Student: The target is an FHA domain-containing protein from Streptomyces: MSWSATIGPDRDYFMAMMQRSGPEAAGLNLPAYSPEQRRALTGNQITIGRRRHSTGDTPDIDLSVPPEDPGVSHQHAVLVQQPDGGWAVVDQNSTNGTTVNGSEEPIQPFVPIPLQDGDRVHVGAWTTITIRRG

The starting nanobody, numbered sequentially like the target, is: QVQLQESGGGLEQPGGSLRLSCATSGVLSSRYEVGWYRQAPGKQRELVATFARGRGANYADFVEGRFTISRDNAKNTVYLQMNGLRPEDTAVYYCHALRINLPSLTLEEYWGQGTQVTVSS

The two are predicted to dock like this:
Amino acid sequence: MSWSATIGPDRDYFMAMMQRSGPEAAGLNLPAYSPEQRRALTGNQITIGRRRHSTGDTPDIDLSVPPEDPGVSHQHAVLVQQPDGGWAVVDQNSTNGTTVNGSEEPIQPFVPIPLQDGDRVHVGAWTTITIRRG
Amino acid sequence: QVQLQESGGGLEQPGGSLRLSCATSGVLSSRYEVGWYRQAPGKQRELVATFARGRGANYADFVEGRFTISRDNAKNTVYLQMNGLRPEDTAVYYCHALRINLPSLTLEEYWGQGTQVTVSS
Repeated sequence: MSWSATIGPDRDYFMAMMQRSGPEAAGLNLPAYSPEQRRALTGNQITIGRRRHSTGDTPDIDLSVPPEDPGVSHQHAVLVQQPDGGWAVVDQNSTNGTTVNGSEEPIQPFVPIPLQDGDRVHVGAWTTITIRRG
Repeated sequence: QVQLQESGGGLEQPGGSLRLSCATSGVLSSRYEVGWYRQAPGKQRELVATFARGRGANYADFVEGRFTISRDNAKNTVYLQMNGLRPEDTAVYYCHALRINLPSLTLEEYWGQGTQVTVSS
């Protein structure tokens, strides 16, 4: 069975973040144009973050590629393959946290959260990564 | 060493209720996701319910609102309240824990011994 992710800006998540963040979020805007990206989930680990210029370290899902999501940490989260071939998300103690399926409470850092078909992983200011099986 | 021990299974009538418990030792520090799986004879093990802070409870579609997962951190115990039992719910129910190994970023999986649930037809 194959798994994939779609990555892109999420208006509902962005609006929720703006409500929770108050004045600190002033000046952030949802990108006007950002085509949805799709990628296969292969291998054992898929890193999520922003490229670190000082080291050149580049995550597998690189949210520094324009339009950059400034709310994403360099080492934000990782997708880790489960023994059954499914995937789990692990927050790597990100600055702004990781939420799933619209939850207001972030997942606990370093606690793996198994994902199912259709689950939405929210990172940064507006990015949602949606997990698909098949 | 992580150990998971289930209890609360048994024989029940259709429409009845059971409460499964999973006693966890050394697990309910902040680093584990705990859930319930089941395996009927001749079938593959399948997810029933998981619970994690920040995600909340997640249930397989076949649960149809009949089961509720909960957690008592003071007792290091995870529960599955099973209502509206059906003969199709007959299975061995397993407690399951998942932890990331930080040096390798790989998942460690732990299973209990299982507790039998039988719903008479």

How does it sit?

Tutor: Every structure and outcome here comes from computation, not experiment. In CDR1, R31 rests on target F110 and E33 on target P114. In CDR2, R53 and R55 form salt bridges with target E105 and D119, respectively. CDR3 lays L98, I100, L102 and L107 across a largely nonpolar patch that includes target V80, V90, F110 and P112, while S104 and L105 make backbone hydrogen bonds to target Q45.

Student: What does the first round, L102F with L107I in CDR3, do?

Tutor: The modelled interaction gets much weaker. L102 lies against target F110, and L107 against target V80, Q82 and P112, but the variant has no reliable pose. Both replacements are hydrophobic, so shape may matter at one or both sites.

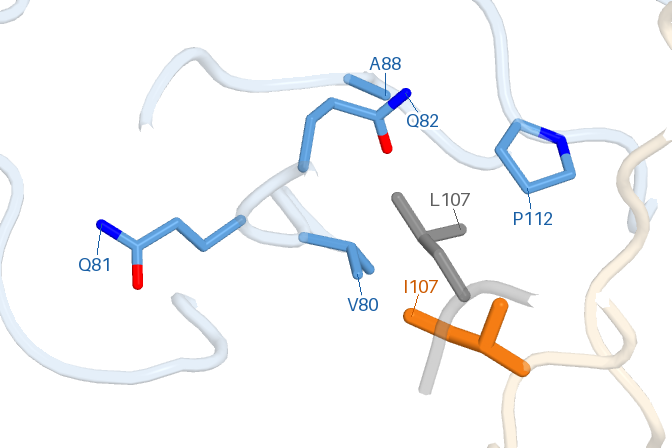
L107I beside target V80, Q82 and P112, with the old side chain gray, the new one orange and target residues blue. These views use one predicted model apiece and draw its polar contacts as dashes; the text counts only contacts that most of the models share.

Student: And N58I in CDR2?

Tutor: It is computed to be favorable and joins the incumbent, the best design so far. Asparagine grazes target Q116, while isoleucine grazes P114 too. A nonpolar side chain may suit that proline, though such light contacts explain little.

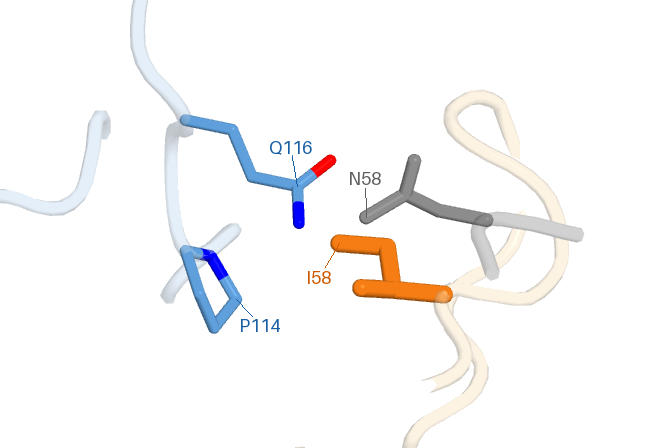
N58I near target P114 and Q116.

Student: What about S30Q in CDR1 with L102Q?

Tutor: The modelled interface deteriorates sharply, leaving no dependable pose. In the incumbent, S30 makes a backbone hydrogen bond to target Q108 and L102 meets target F110. Polar glutamine may suit that aromatic ring poorly, but either edit could be responsible.

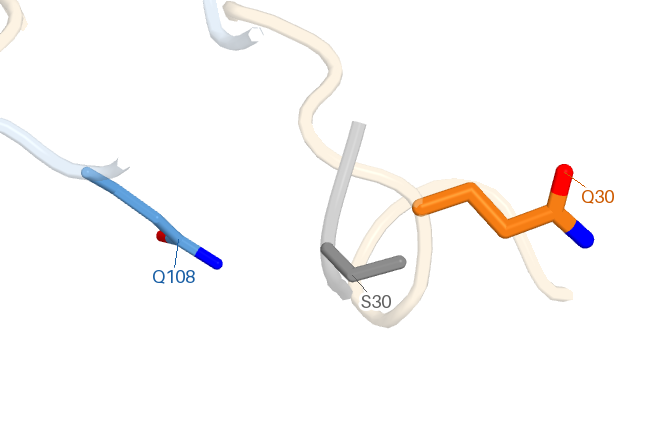
S30Q near target Q108, laid onto the earlier pose.

Student: How do G54F and R55N fare?

Tutor: The variant is predicted to bind far more weakly and cannot be placed with confidence. G54 skims the target loop around E105, where a ring may not fit. R55 touches target V100 and I113 and pairs with D119, and asparagine lacks both its reach and its charge.

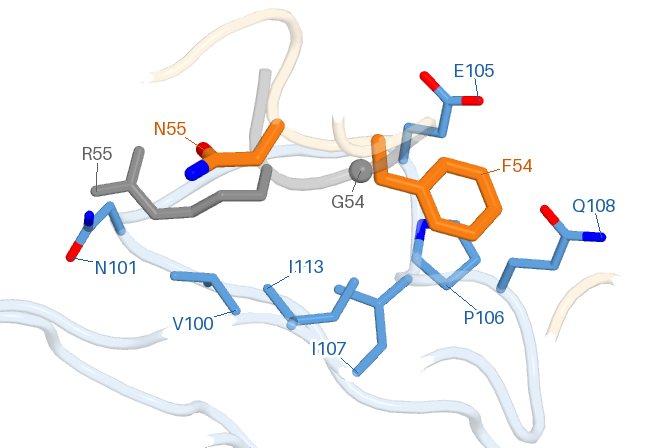
G54F and R55N on the earlier pose, near target V100, E105 and I113.

Student: And S29N in CDR1 with G54L?

Tutor: That pair is computed to be strongly unfavorable, with no trustworthy pose. S29 has no stable target contact, so suspicion falls on the bulk added at binder position 54, though this round does not separate them.

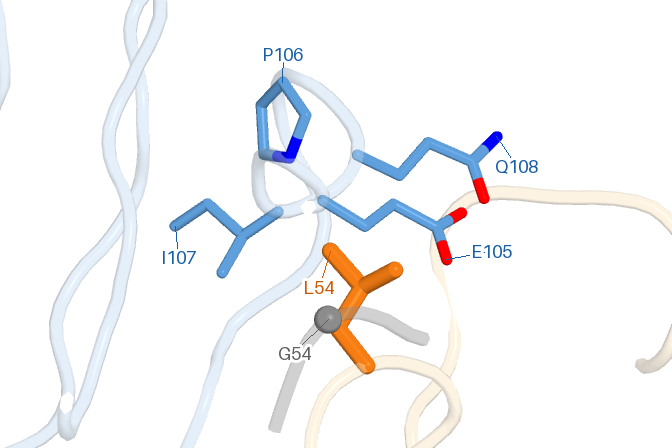
G54L beside target E105, P106, I107 and Q108.

Student: What does I100R do alone?

Tutor: The modelled interaction gets far weaker, and no clear pose emerges. I100 nestles against target V80, V90 and F110. That hydrophobic cluster probably cannot accommodate a long, charged side chain.

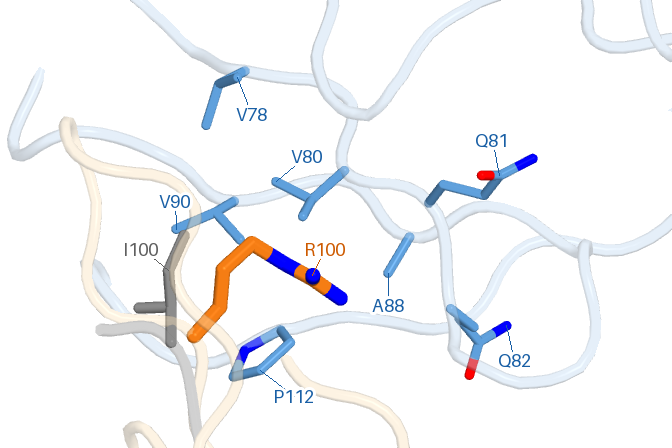
I100R on the earlier pose, near target V80, V90 and P112.

Student: What about R55E with I58D?

Tutor: The modelled interface deteriorates greatly, and placement becomes uncertain. R55E puts a negative charge where arginine pairs with target D119, which suggests repulsion. I58D adds another where isoleucine brushes target P114 and Q116.

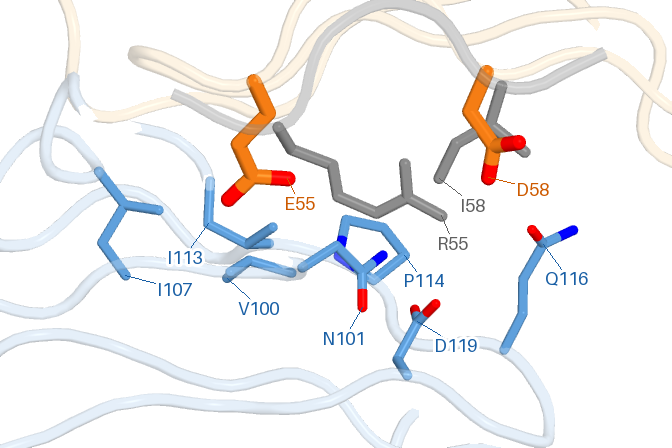
R55E and I58D on the earlier pose, near target P114, Q116 and D119.

Student: And S30N with E33L, both in CDR1?

Tutor: This design is predicted to bind much more tightly and becomes the incumbent. L33 rests on target P114 as glutamate does, plausibly offering a nonpolar partner without the cost of burying a charge. N30 gives up serine's backbone hydrogen bond and only brushes target Q108, P109 and V111. Neither edit is tested alone, so the credit stays with the pair.

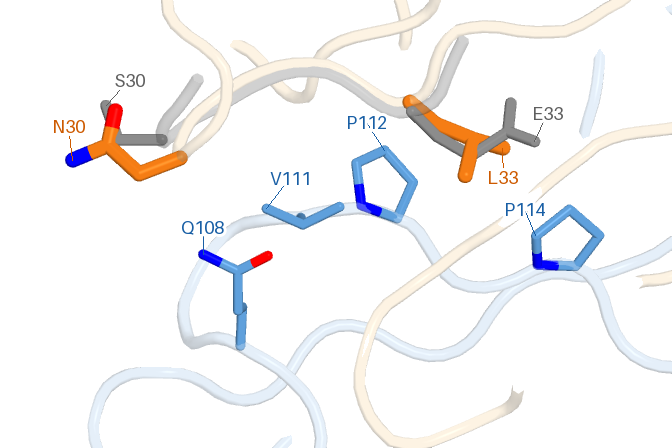
S30N and E33L with target Q108, V111, P112 and P114.

Student: What happens with G54L by itself?

Tutor: It is computed to be highly unfavorable and yields no reliable pose. Glycine lies close to target V100, S103 and E105 through I107. Leucine probably crowds that loop, or disturbs a backbone turn that glycine permits.

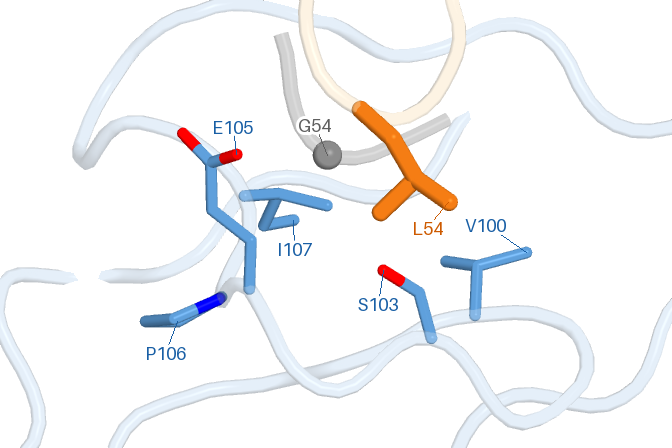
G54L with target V100, S103, E105, P106 and I107.

Student: How about R53Q with L105K?

Tutor: The modelled interaction gets much weaker. Q53 loses arginine's salt bridge to target E105 and its packing against Q108, merely grazing target V111 and I113. Binder K105 keeps the backbone hydrogen bond to target Q45 but leans on T47 instead of Q45 and V78. Binder L102 gains target Q92, yet binder I100, S104 and L107 each lose a contact, suggesting that CDR3 shifts.

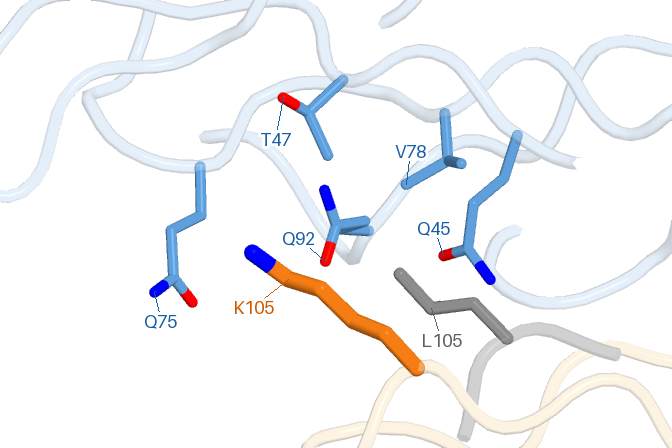
Binder L105K near target Q45, T47 and V78.

Student: And R55E with I58D again, on this incumbent?

Tutor: The pair is again computed to be very unfavorable, without a dependable pose. Here R55 also hydrogen-bonds to target Q116, and I58 rests against it. The CDR1 edits do not rescue the pair, perhaps because the charge conflict with target D119 remains.

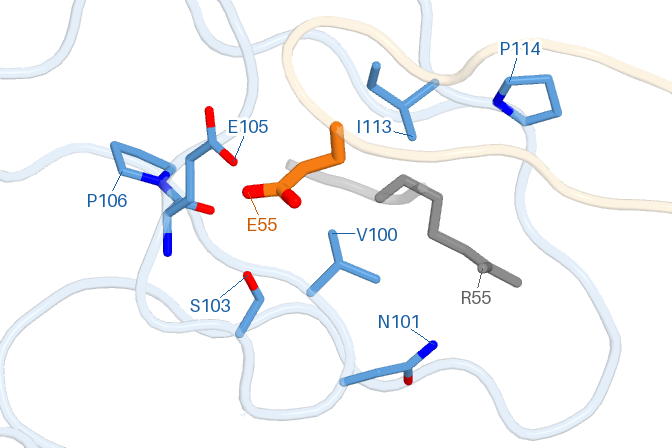
R55E on the earlier pose, near target V100, E105 and I113.

Student: What do I100V and L105K do together?

Tutor: The variant is predicted to bind much more weakly, and its position is unresolved. Valine shortens the side chain that reaches target V90 and F110, while lysine puts charge where leucine meets target V78. Either could erode hydrophobic packing.

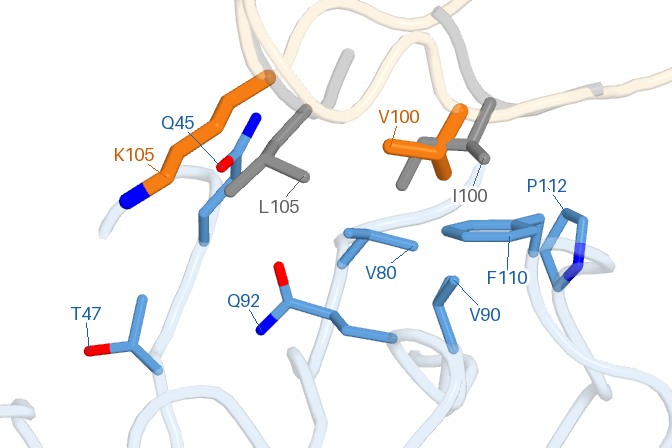
I100V and L105K with target Q45, T47, V90 and F110.

Student: And R53G with S104D?

Tutor: The modelled interface deteriorates markedly. G53 only skims target P106 through Q108 and I113, and the salt bridge to target E105 is gone. D104 keeps the backbone hydrogen bond to target Q45. Binder L33 and I100 gain contacts, but R55 loses target I113 and Q116, so CDR2 may be less well anchored.

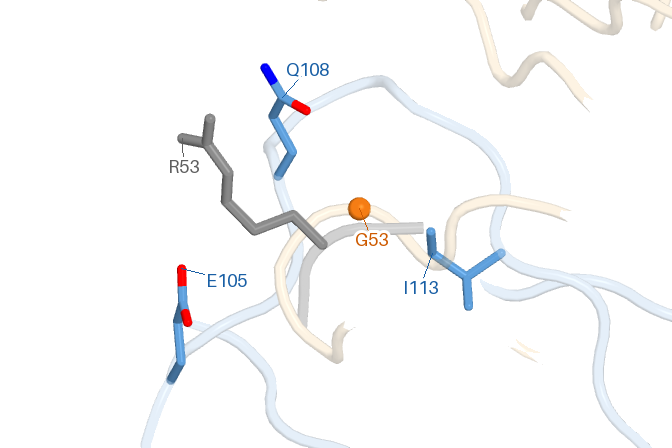
R53G near target E105, Q108 and I113.

Student: What about R53F with L107I?

Tutor: The modelled interaction gets far weaker, with no credible pose. Phenylalanine has bulk but cannot form a salt bridge with target E105. Isoleucine branches nearer the backbone than leucine and may fit target V80, Q82 and P112 less well.

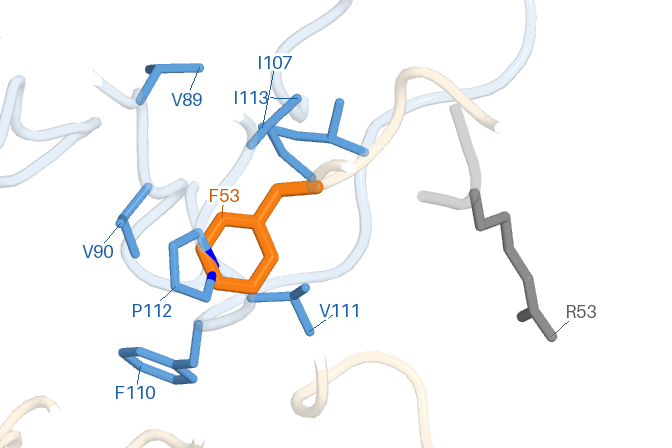
R53F on the earlier pose, with target I107, V111 and I113.

Student: And R53Y with L105Y?

Tutor: This is computed to be strongly unfavorable, and no pose is convincing. Tyrosine can hydrogen-bond but offers target E105 no positive charge. At binder position 105, its ring may be too large beside target Q45 and V78.

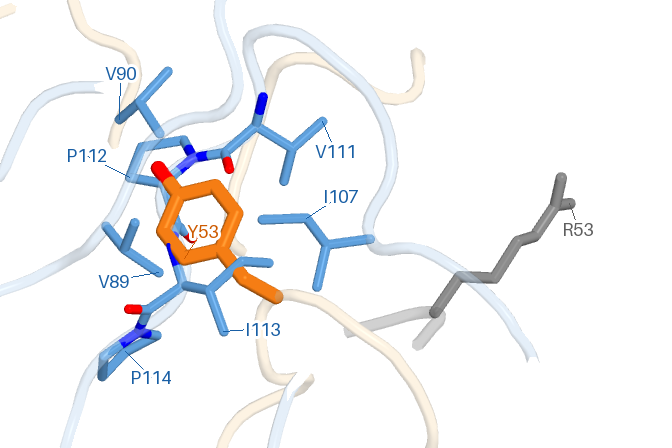
R53Y on the earlier pose, with target I107, V111 and I113.

Student: What does L98P do?

Tutor: The design is predicted to bind far more weakly and has no reliable placement. L98 sits against target P112 near the base of CDR3. Proline has less reach and no backbone amide hydrogen, so it may distort the loop as well as lose packing.

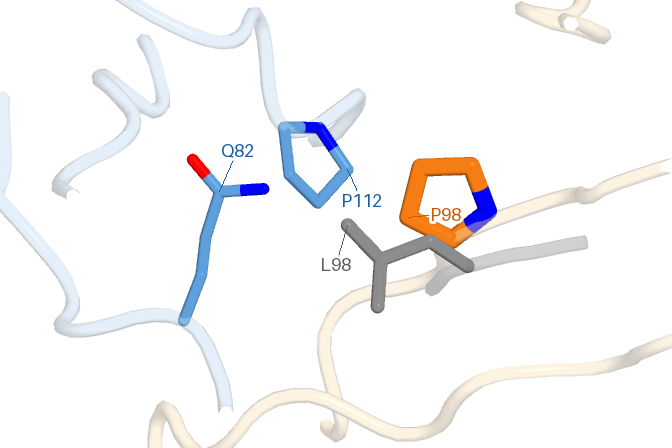
L98P beside target Q82 and P112.

Student: How about N30Y in CDR1 with P103S in CDR3?

Tutor: The modelled interface improves, and both edits enter the incumbent. Y30 regains the backbone hydrogen bond to target Q108, while binder position 103 has no steady contact either way. Binder A52 gains target I113, although R55 leaves target V100, I100 leaves target F110, and L105 loses its hydrogen bond to target Q45. This mixed exchange does not fully explain the gain.

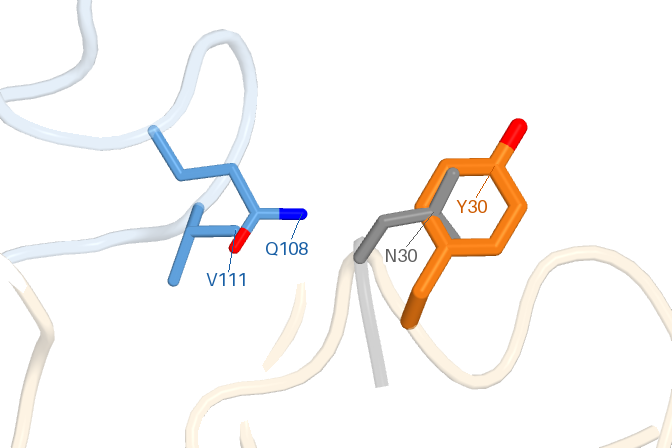
N30Y beside target Q108 and V111.

Student: And T106L with L107F in CDR3?

Tutor: The modelled interaction gets much weaker. L106 loses threonine's light touch on target V80. F107 keeps leucine's partners and adds target Q81 and P83, while binder R55 and I100 pick up target V100 and V80. The contacts do not explain the result, so touching more is no guarantee of a better fit.

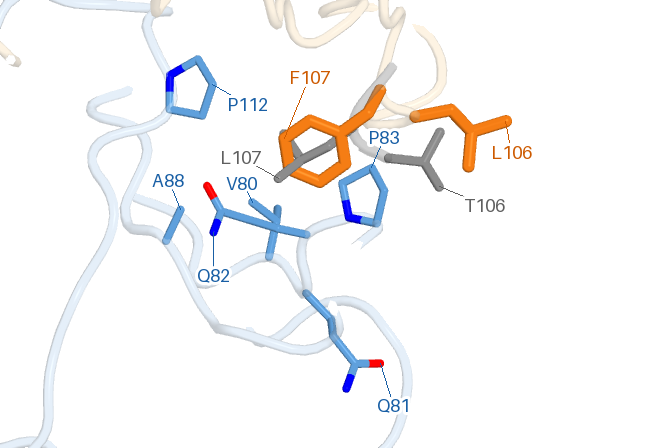
T106L and L107F with target V80, Q81, Q82, P83 and P112.

Student: Which design comes out best?

Tutor: The one carrying S30Y, E33L, N58I and P103S. It has a confidently modelled interface and is predicted to bind much more tightly than the start: QVQLQESGGGLEQPGGSLRLSCATSGVLSYRYLVGWYRQAPGKQRELVATFARGRGAIYADFVEGRFTISRDNAKNTVYLQMNGLRPEDTAVYYCHALRINLSSLTLEEYWGQGTQVTVSS

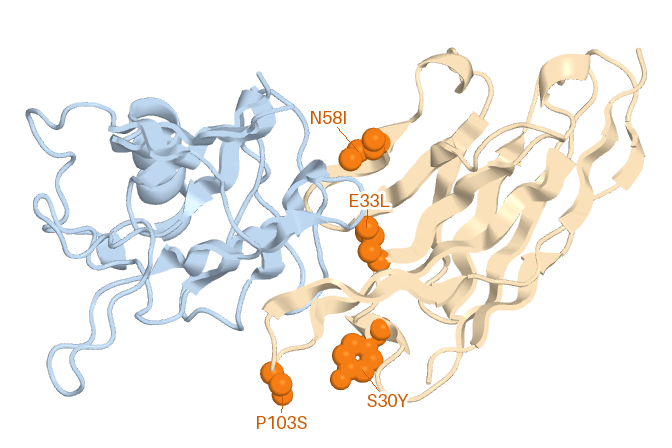
The final complex, target pale blue and binder pale orange, with side chains that differ from the start as orange spheres.

Student: So what does this target want from a binder?

Tutor: The predictions favor arginines at binder positions 53 and 55, facing target E105 and D119, with glycine between them. They favor aliphatic side chains in CDR3: L98 and L107 on target P112, I100 on target V90, L102 on target F110 and L105 on target V78. Nonpolar L33 and I58 appear to suit target P114, and Y30 by target Q108 is favored together with binder S103.

The clearest things to avoid, each tested alone, are leucine at binder position 54, proline at 98 and arginine at 100. Replacing either CDR2 arginine or reshaping the leucines at 102, 105 and 107 is also disfavored, though that evidence comes only from paired edits.